Editing a nanobody against a Deinococcus E2/UBC family protein

The surface this nanobody covers, on an E2/UBC family protein from Deinococcus, consists of two helices, one near each end of the chain, and their neighbouring loops. Every structure and binding outcome described here is computed, not measured.

Target: MTAVTSPVDLECVALDAAFPGASTRSLGDGSVLITLPQVALPDGWNQSVTAVYFTAPVNYPLANPDCFWADPALRLSGGALPANTNLTPLPDPGGLSTEPHLWFSWHVHSWTPGRDTLLSYARVIERRFQERR

Starting nanobody: QVQLVESGGGLVQAGGSLRLSCAASGSSISTYVMGWYRQAPGKQRELVAVITRTGKTGYADSVEGRSTISSDNAKNTVYLQLSSLKPEDTAVYYCNAFRRRRGGGFLWEEYWGQGTQVTVSS

This is the structural model for those sequences.
């Protein structure tokens, strides 16, 4: 039995089942960094998998996650940067690499607390990767 | 297509126990991650317990130590045993199942039950 102290940690149990290796780390500002170490990518990218990082905000689930990071070298298969991206450091990297990661400006149009979860946000990220642009 | 039907709710006095059941049809629960959520009046729905396909479980702090999620694959049923019930546990309890679609890669299946009312009197 795993003791869980927050909704993020409990949801990460479900997230880990869907995205093996999913983990959380509390950040200095009270948000939580979620790491998905091996998210599968469709054809059209220069890699077959990428790590994915995003934050659950302090008021999660009343506030939703927004925007995410992927591997520093992730590109479209022709070598171009994807639309609406930039290279920026991970927030509060701790033991993670300090090199800039590929940040995606990707916004959720609607968020219903309790209905939408970290898993639903991870699905939004997967849908972004289906848009090979 | 999966249908989930919850049962076992009702009126119970504080300190009592209930076992909620979620009977599934249309597919085996052994291929899904199963969860119990609840929604109290005026509150947002919250995850209460989860059991993965490998039997790993997780529990919300509010029920930690007084709840158990379990599955019976032969009956295609997931249970939530609640004990030491408190008025704060009063809610509609919903069963949930999800998995990646077989052969779909990036597609998901997710199903919800209709809910069962639990009312805990003081």
């Amino acid at each position: 039995m795993t003791a869980v102290t927050s909704p993020v940690d409990l949801e990460c149990v479900a997230l880990d089942a869907a995205f093996p290796g999913a983990s959380t780390r509390s950040l200095g500002d009270g948000s939580v960094l979620i790491t998905l170490p091996q998210v599968a990518l469709p054809d059209g990218w220069n890699q077959s998998v990428t790590a994915v990082y995003f934050t659950a905000p302090v008021n999660y689930p009343l506030a939703n996650p927004d925007c995410f990071w992927a591997d520093p070298a992730l590109r479209l298969s022709g070598g171009a940067l994807p639309a609406n991206t930039n290279l920026t450091p991970l927030p509060d990297p701790g033991g993670l690499s300090t090199e800039p990661h590929l940040w995606f400006s990707w916004h959720v149009h609607s968020w219903t607390p309790g209905r939408d979860t970290l898993l639903s946000y991870a699905r939004v990220i997967e849908r972004r990767f289906q848009e090979r642009r | 297509q999966v249908q989930l039907v919850e049962s076992g709710g009702g009126l119970v006095q504080a300190g009592g126990s209930l076992r909620l059941s979620c009977a599934a049809s249309g597919s085996s629960i052994s291929t899904y991650v199963m969860g119990w959520y609840r929604q109290a009046p005026g509150k947002q729905r919250e995850l209460v317990a989860v059991i993965t396909r490998t039997g790993k479980t997780g529990y919300a702090d509010s029920v930690e130590g007084r709840s158990t999620i379990s599955s019976d694959n032969a009956k295609n049923t997931v249970y939530l045993q609640l004990s030491s019930l408190k008025p704060e546990d009063t809610a509609v309890y919903y069963c949930n199942a999800f998995r990646r679609r077989r052969g779909g890669g990036f597609l998901w299946e997710e199903y919800w039950g209709q809910g069962t009312q639990v009312t805990v009197s003081s």

Residues are numbered sequentially along each chain, not by an antibody scheme. Every edit is to the binder, and each variant is built on and compared with the best design so far.

Problem: Binder Arg53 in CDR2 grazes target Ala17. Arg100 in CDR3 hydrogen-bonds to the target's Ala18 backbone, packs against Phe19 and forms a salt bridge with Glu126. What does R53S+R100K do?

Solution: Predicted binding is about the same, so the starting design stays. Ser53 has no steady contact, and Lys100 keeps only the salt bridge, while binder Phe106 gains packing on Glu126. Retaining the positive charge may be enough here.

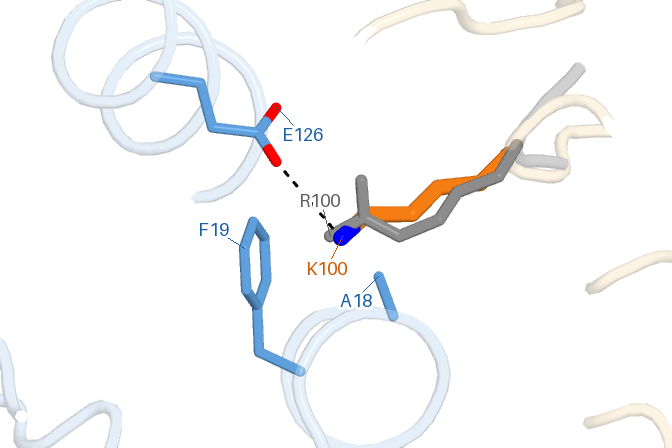
R100K beside target Ala18, Phe19 and Glu126, with the old side chain gray, the new one orange and target residues blue. Dashes in these pictures mark polar contacts in a single prediction; the text follows the consensus of the predictions, so the two can differ.

Problem: In CDR3, Phe98 packs against target Ala14 and Leu119, Phe106 lies on target Ala40, Leu41, Pro42 and Gln130, and Glu110 pairs with target Arg123. How does F98Y+F106G+E110L fare?

Solution: It is predicted to bind far more weakly, with no reliable placement on the target. Losing a ring and a salt bridge together could explain this, but no edit is isolated.

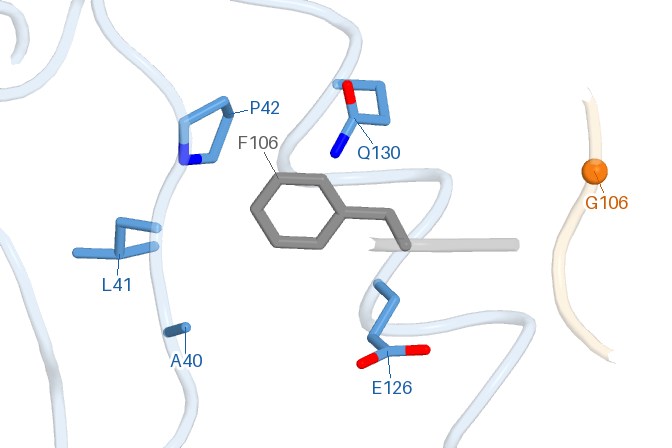
F106G laid onto the earlier design's pose, near target Ala40, Leu41, Pro42 and Gln130.

Problem: Binder Thr57 in CDR2 has no steady target contact, while Phe98 touches target Ala14 and Leu119. What follows from T57R+F98L?

Solution: The variant is predicted to bind more weakly. Arg57 only brushes target Val13, and Leu98 keeps Leu119 but loses Ala14. Binder Arg53 gains a hydrogen bond to the target's Ala17 backbone. Reduced packing may contribute, though the added charge could also matter.

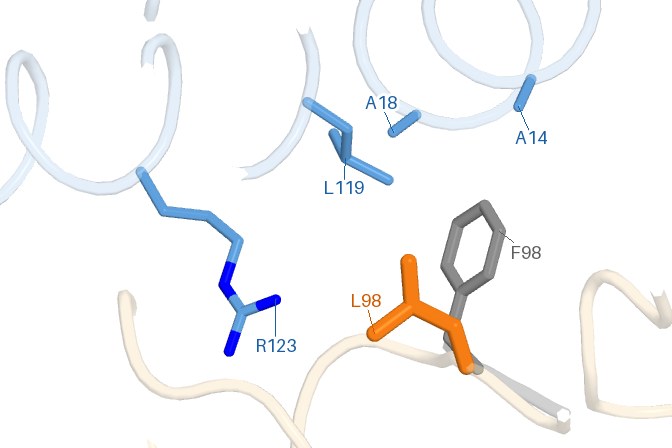
F98L with target Ala14, Ala18, Leu119 and Arg123.

Problem: Thr31 in CDR1 makes no lasting contact, and Phe106 covers the target's Ala40 to Pro42 loop. Trp108 in CDR3 packs against target Ala18, Phe19 and Arg123 and hydrogen-bonds to Glu126. What about T31D+F106L+W108F?

Solution: Much weaker binding is predicted, and the binding position is uncertain. Two contacting side chains shrink at once, but the cause cannot be pinned on either.

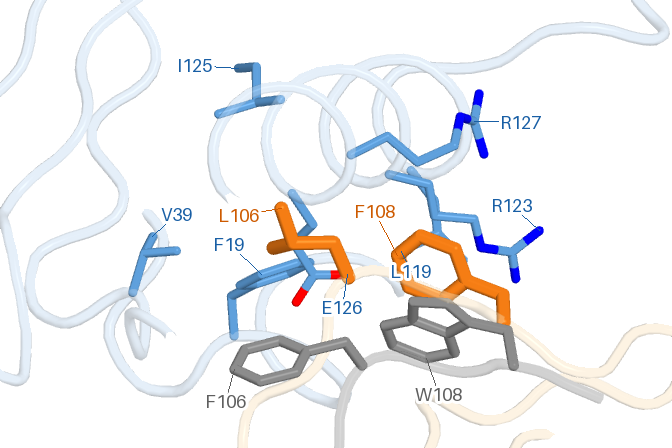
W108F and F106L laid onto the earlier design's pose, near target Phe19, Arg123 and Glu126.

Problem: In CDR2, Arg53 skims target Ala17 and Tyr59 skims target Thr2, Val4 and Leu10. Phe98 rests on target Ala14 and Leu119. What is the effect of R53F+Y59P+F98L?

Solution: This variant is predicted to bind far more weakly and has no trustworthy pose. Proline lacks a backbone NH and might distort the strand following the CDR2 turn.

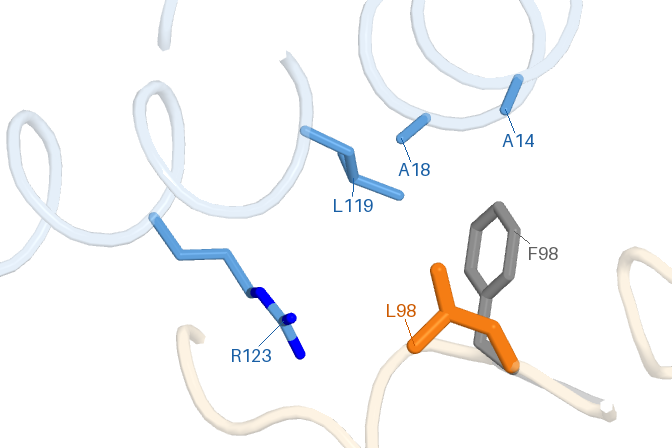
F98L among target Ala14, Ala18, Leu119 and Arg123.

Problem: Binder Arg53, Tyr59 and Phe98 have those same contacts, and Phe106 lies on the target loop and Gln130. How does R53Y+Y59F+F98I+F106D compare?

Solution: It is predicted to bind more weakly. Tyr53 packs against target Ala17 and hydrogen-bonds to its backbone, but Phe59 remains peripheral, Ile98 touches only Leu119, and Asp106 loses all steady contact. Binder Thr52 gains target Val13, while Gln44 leaves target Pro113. A carboxylate probably suits the nonpolar loop poorly.

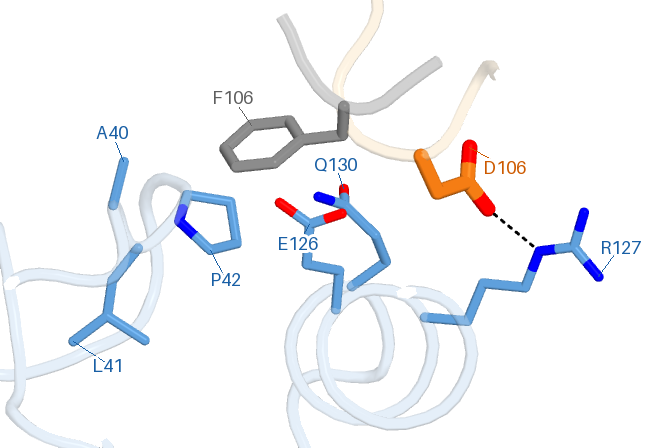
F106D with target Ala40, Leu41, Pro42 and Gln130.

Problem: Binder Arg100 engages target Ala18, Phe19 and Glu126, and Phe106 covers the loop and Gln130. What happens with R100K+F106E?

Solution: The prediction is weaker binding, despite a few new contacts elsewhere. Lys100 again keeps only its salt bridge, and Glu106 merely grazes Gln130. Since R100K was tolerated alongside R53S, the acid at 106 is the likelier cause, perhaps because it forfeits loop packing and sits near target Glu126.

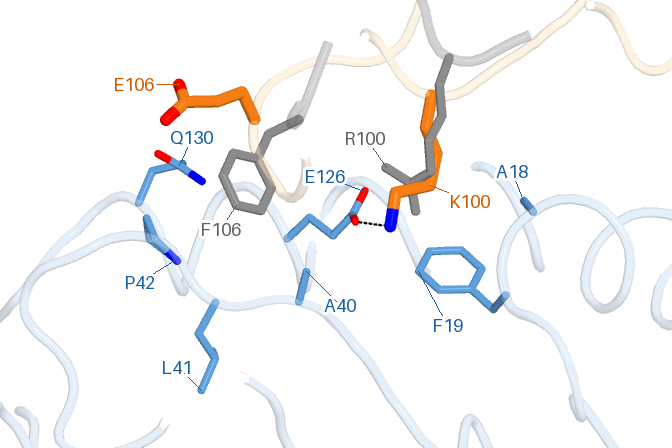
F106E and R100K with target Ala18, Phe19, Leu41, Pro42 and Glu126.

Problem: Ile29 and Tyr32 in CDR1 have no steady contacts. Trp108 touches target Ala18, Phe19, Arg123 and Glu126. What does I29V+Y32N+W108L bring?

Solution: It is predicted to bind more tightly and becomes the best design so far. Val29 and Asn32 stay out of contact. Leu108 packs against target Ala18, Phe19, Leu119 and Arg123, with backbone hydrogen bonds to Arg123 and Glu126. Binder Val33, Tyr37 and Arg45 gain packing on target Ala14, Thr117 and Arg115 respectively, while Phe98 loses Ala14 and Phe106 loses Gln130. Leucine may nestle between the helices better than a flat ring, although the CDR1 edits could share the credit.

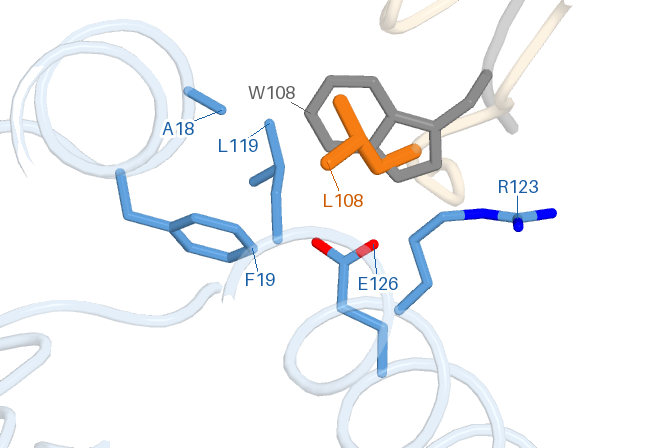
W108L with target Ala18, Phe19, Leu119, Arg123 and Glu126.

Problem: Gly58 in CDR2 lightly touches target Thr2 and Leu10. Leu107 in CDR3 packs along target Glu126, Arg127 and Gln130. How does G58L+L107Y do?

Solution: Predicted binding is far weaker, with no dependable pose. Both edits add bulk, so crowding at either site is plausible.

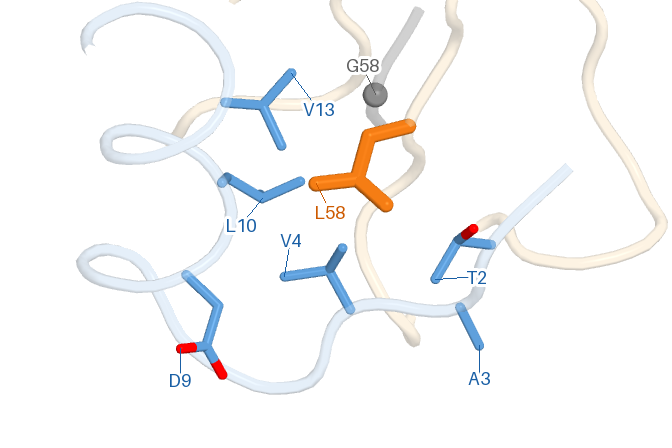
G58L near target Thr2, Val4, Leu10 and Val13.

Problem: Val33 in CDR1 sits against target Ala14 and Ala17, and Arg100 bonds to the target's Ala18 backbone and Glu126. What comes of V33L+R100S?

Solution: The variant is predicted to bind much more weakly and cannot be placed with confidence. Serine cannot form the salt bridge that lysine preserved, and leucine may be too large against the helix.

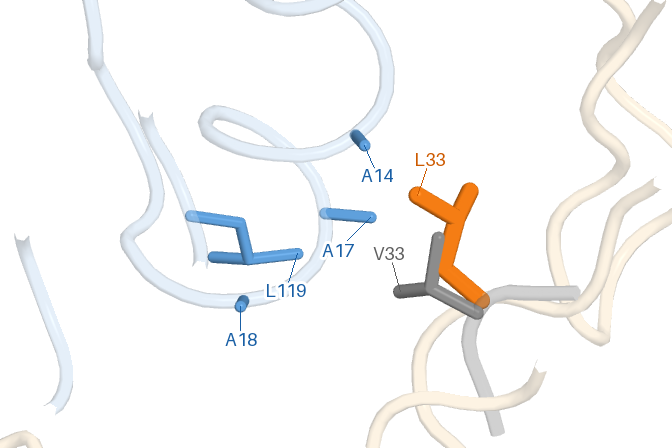
V33L laid onto the earlier design's pose, beside target Ala14, Ala17, Ala18 and Leu119.

Problem: Binder Leu107 packs along target Glu126, Arg127 and Gln130, and Leu108 sits among target Ala18, Phe19, Leu119 and Arg123. What does L107E+L108E do?

Solution: Far weaker binding is predicted, without a convincing pose. Despite the nearby target arginines, two acids would replace hydrophobic packing and might repel Glu126.

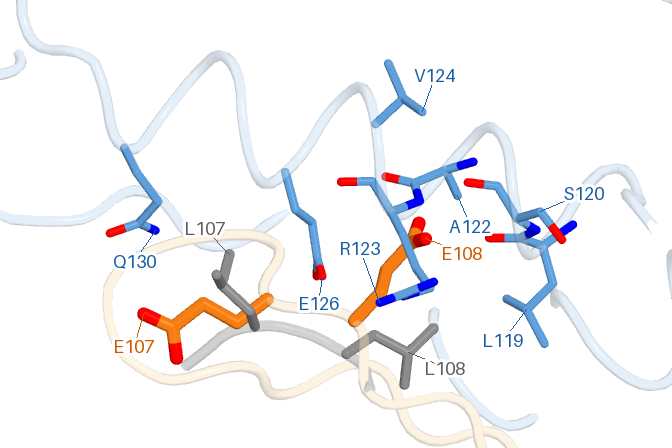
L108E and L107E laid onto the earlier design's pose, near target Leu119, Arg123, Glu126 and Gln130.

Problem: Binder Tyr59 brushes target Met1, Val4 and Leu10. Leu108 packs between the target helices and hydrogen-bonds through its backbone. What about Y59W+L108P?

Solution: It is predicted to bind far more weakly, and no reliable pose emerges. Proline could disrupt that backbone bonding, though the larger ring at 59 may also be responsible.

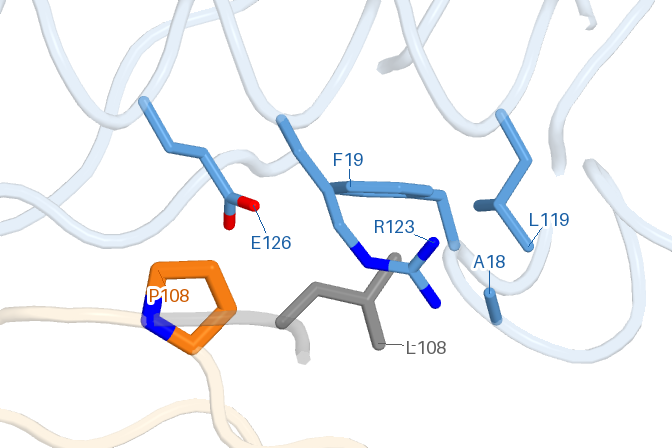
L108P with target Ala18, Phe19, Leu119, Arg123 and Glu126.

Problem: Binder Gly58 grazes target Thr2 and Leu10. In CDR3, Gly104 has no steady contact, Leu107 packs along target Glu126, Arg127 and Gln130, and Glu109 skims target Arg123. How does G58I+G104R+L107D+E109H fare?

Solution: Binding is predicted to be much weaker, with the placement uncertain. Bulk at 58 and an acid at 107 each recur from earlier weakened variants, making them suspects, but neither is tested alone.

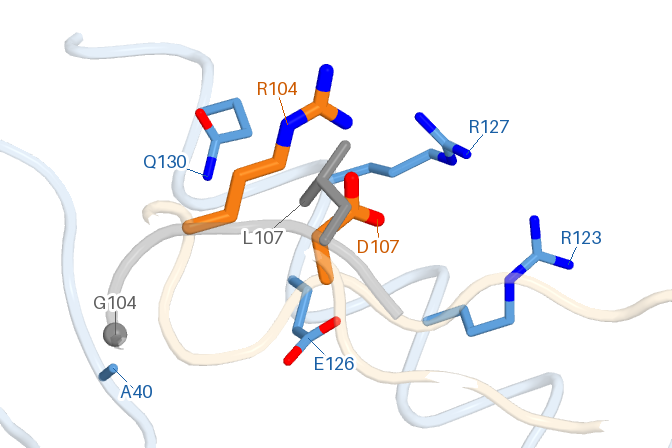
L107D and G104R laid onto the earlier design's pose, near target Arg123, Glu126, Arg127 and Gln130.

Problem: Binder Thr31 has no steady contact, and Arg53 grazes target Ala17. In the best design so far, Phe98 packs against target Leu119 and Arg123, while Phe106 only brushes target Glu126. What follows from T31M+R53S+F98D+F106T?

Solution: The variant is predicted to bind more tightly, and all four edits carry forward. Met31 and Ser53 make no steady contact, and Thr106 still just brushes Glu126. Asp98 keeps Leu119 and forms a salt bridge with Arg123, although binder Leu108 loses its backbone bond to that arginine. The charge pair, which leucine and isoleucine could not offer, is a plausible but unisolated reason.

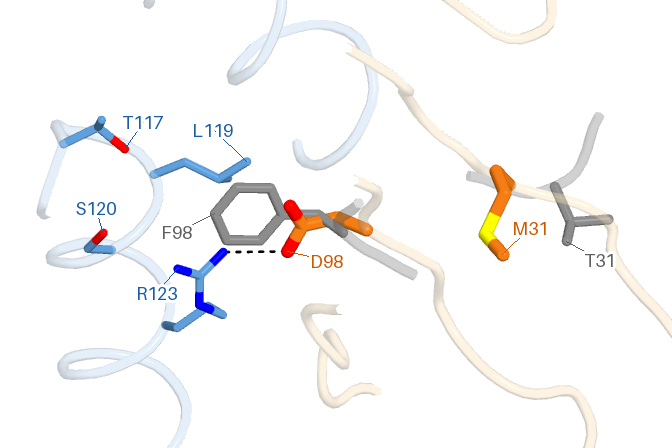
F98D and T31M with target Thr117, Leu119, Ser120 and Arg123.

Problem: Binder Gly104 has no lasting contact, and Leu107 now packs against target Glu126 and Gln130. What is the effect of G104D+L107I?

Solution: Tighter binding is predicted, and both edits are kept. Asp104 makes no steady contact, and Ile107 packs only on Gln130. Binder Arg100 regains target Phe19, and Thr106 settles on target Leu41 and Pro42. The edited residues' own contacts do not explain the gain, which may come from a change in CDR3 shape.

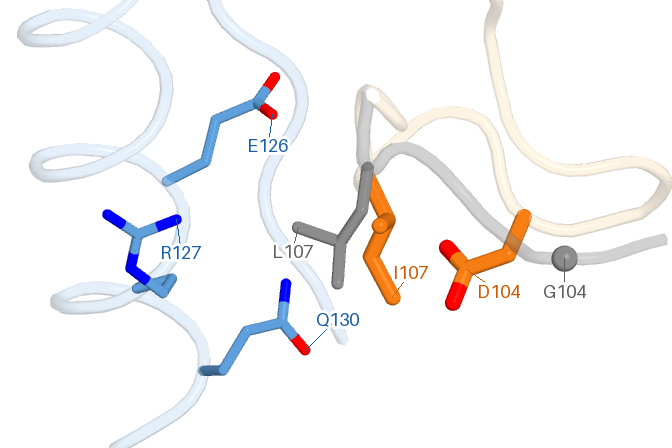
L107I and G104D with target Glu126, Arg127 and Gln130.

This last variant is the best overall. It carries I29V+T31M+Y32N+R53S+F98D+G104D+F106T+L107I+W108L, has a confidently modelled interface, and is predicted to bind far more tightly than the starting nanobody.

Final nanobody: QVQLVESGGGLVQAGGSLRLSCAASGSSVSMNVMGWYRQAPGKQRELVAVITSTGKTGYADSVEGRSTISSDNAKNTVYLQLSSLKPEDTAVYYCNADRRRRGDGTILEEYWGQGTQVTVSS

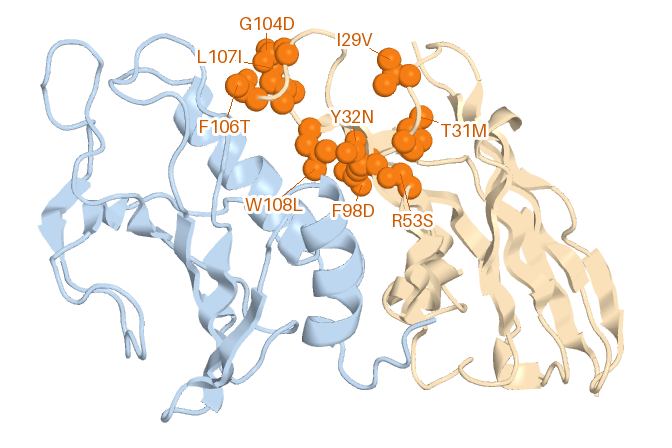
The final complex, with the target pale blue, the binder pale orange and side chains that differ from the start as orange spheres.

The predictions favor a binder whose CDR3 combines hydrophobic packing with matched charges. Leucine at 108 fits against target Ala18, Leu119 and Arg123, with a backbone bond to Glu126. Acids at 98 and 110 pair with target Arg123, and a positive residue at 100 pairs with target Glu126, arginine also reaching Ala18 and Phe19. An uncharged residue at 106, finally threonine, covers the target's Ala40 to Pro42 loop and hydrogen-bonds to Gln130, against which an aliphatic residue at 107 packs.

Around this core, the favored design keeps compact binder residues Val33, Val50 and Thr52, along with Leu47, against the target's first helix. Framework Tyr37, Gln44, Arg45 and Trp112 cover the target loop from Pro113 to Thr117, and Asp61 touches target Thr5.

The predictions argue against acids at binder positions 106 to 108, proline at 59 or 108, added bulk at 33, 58 or 107, and loss of the charge at 100. Because every variant combines edits, these are cautions and not isolated effects.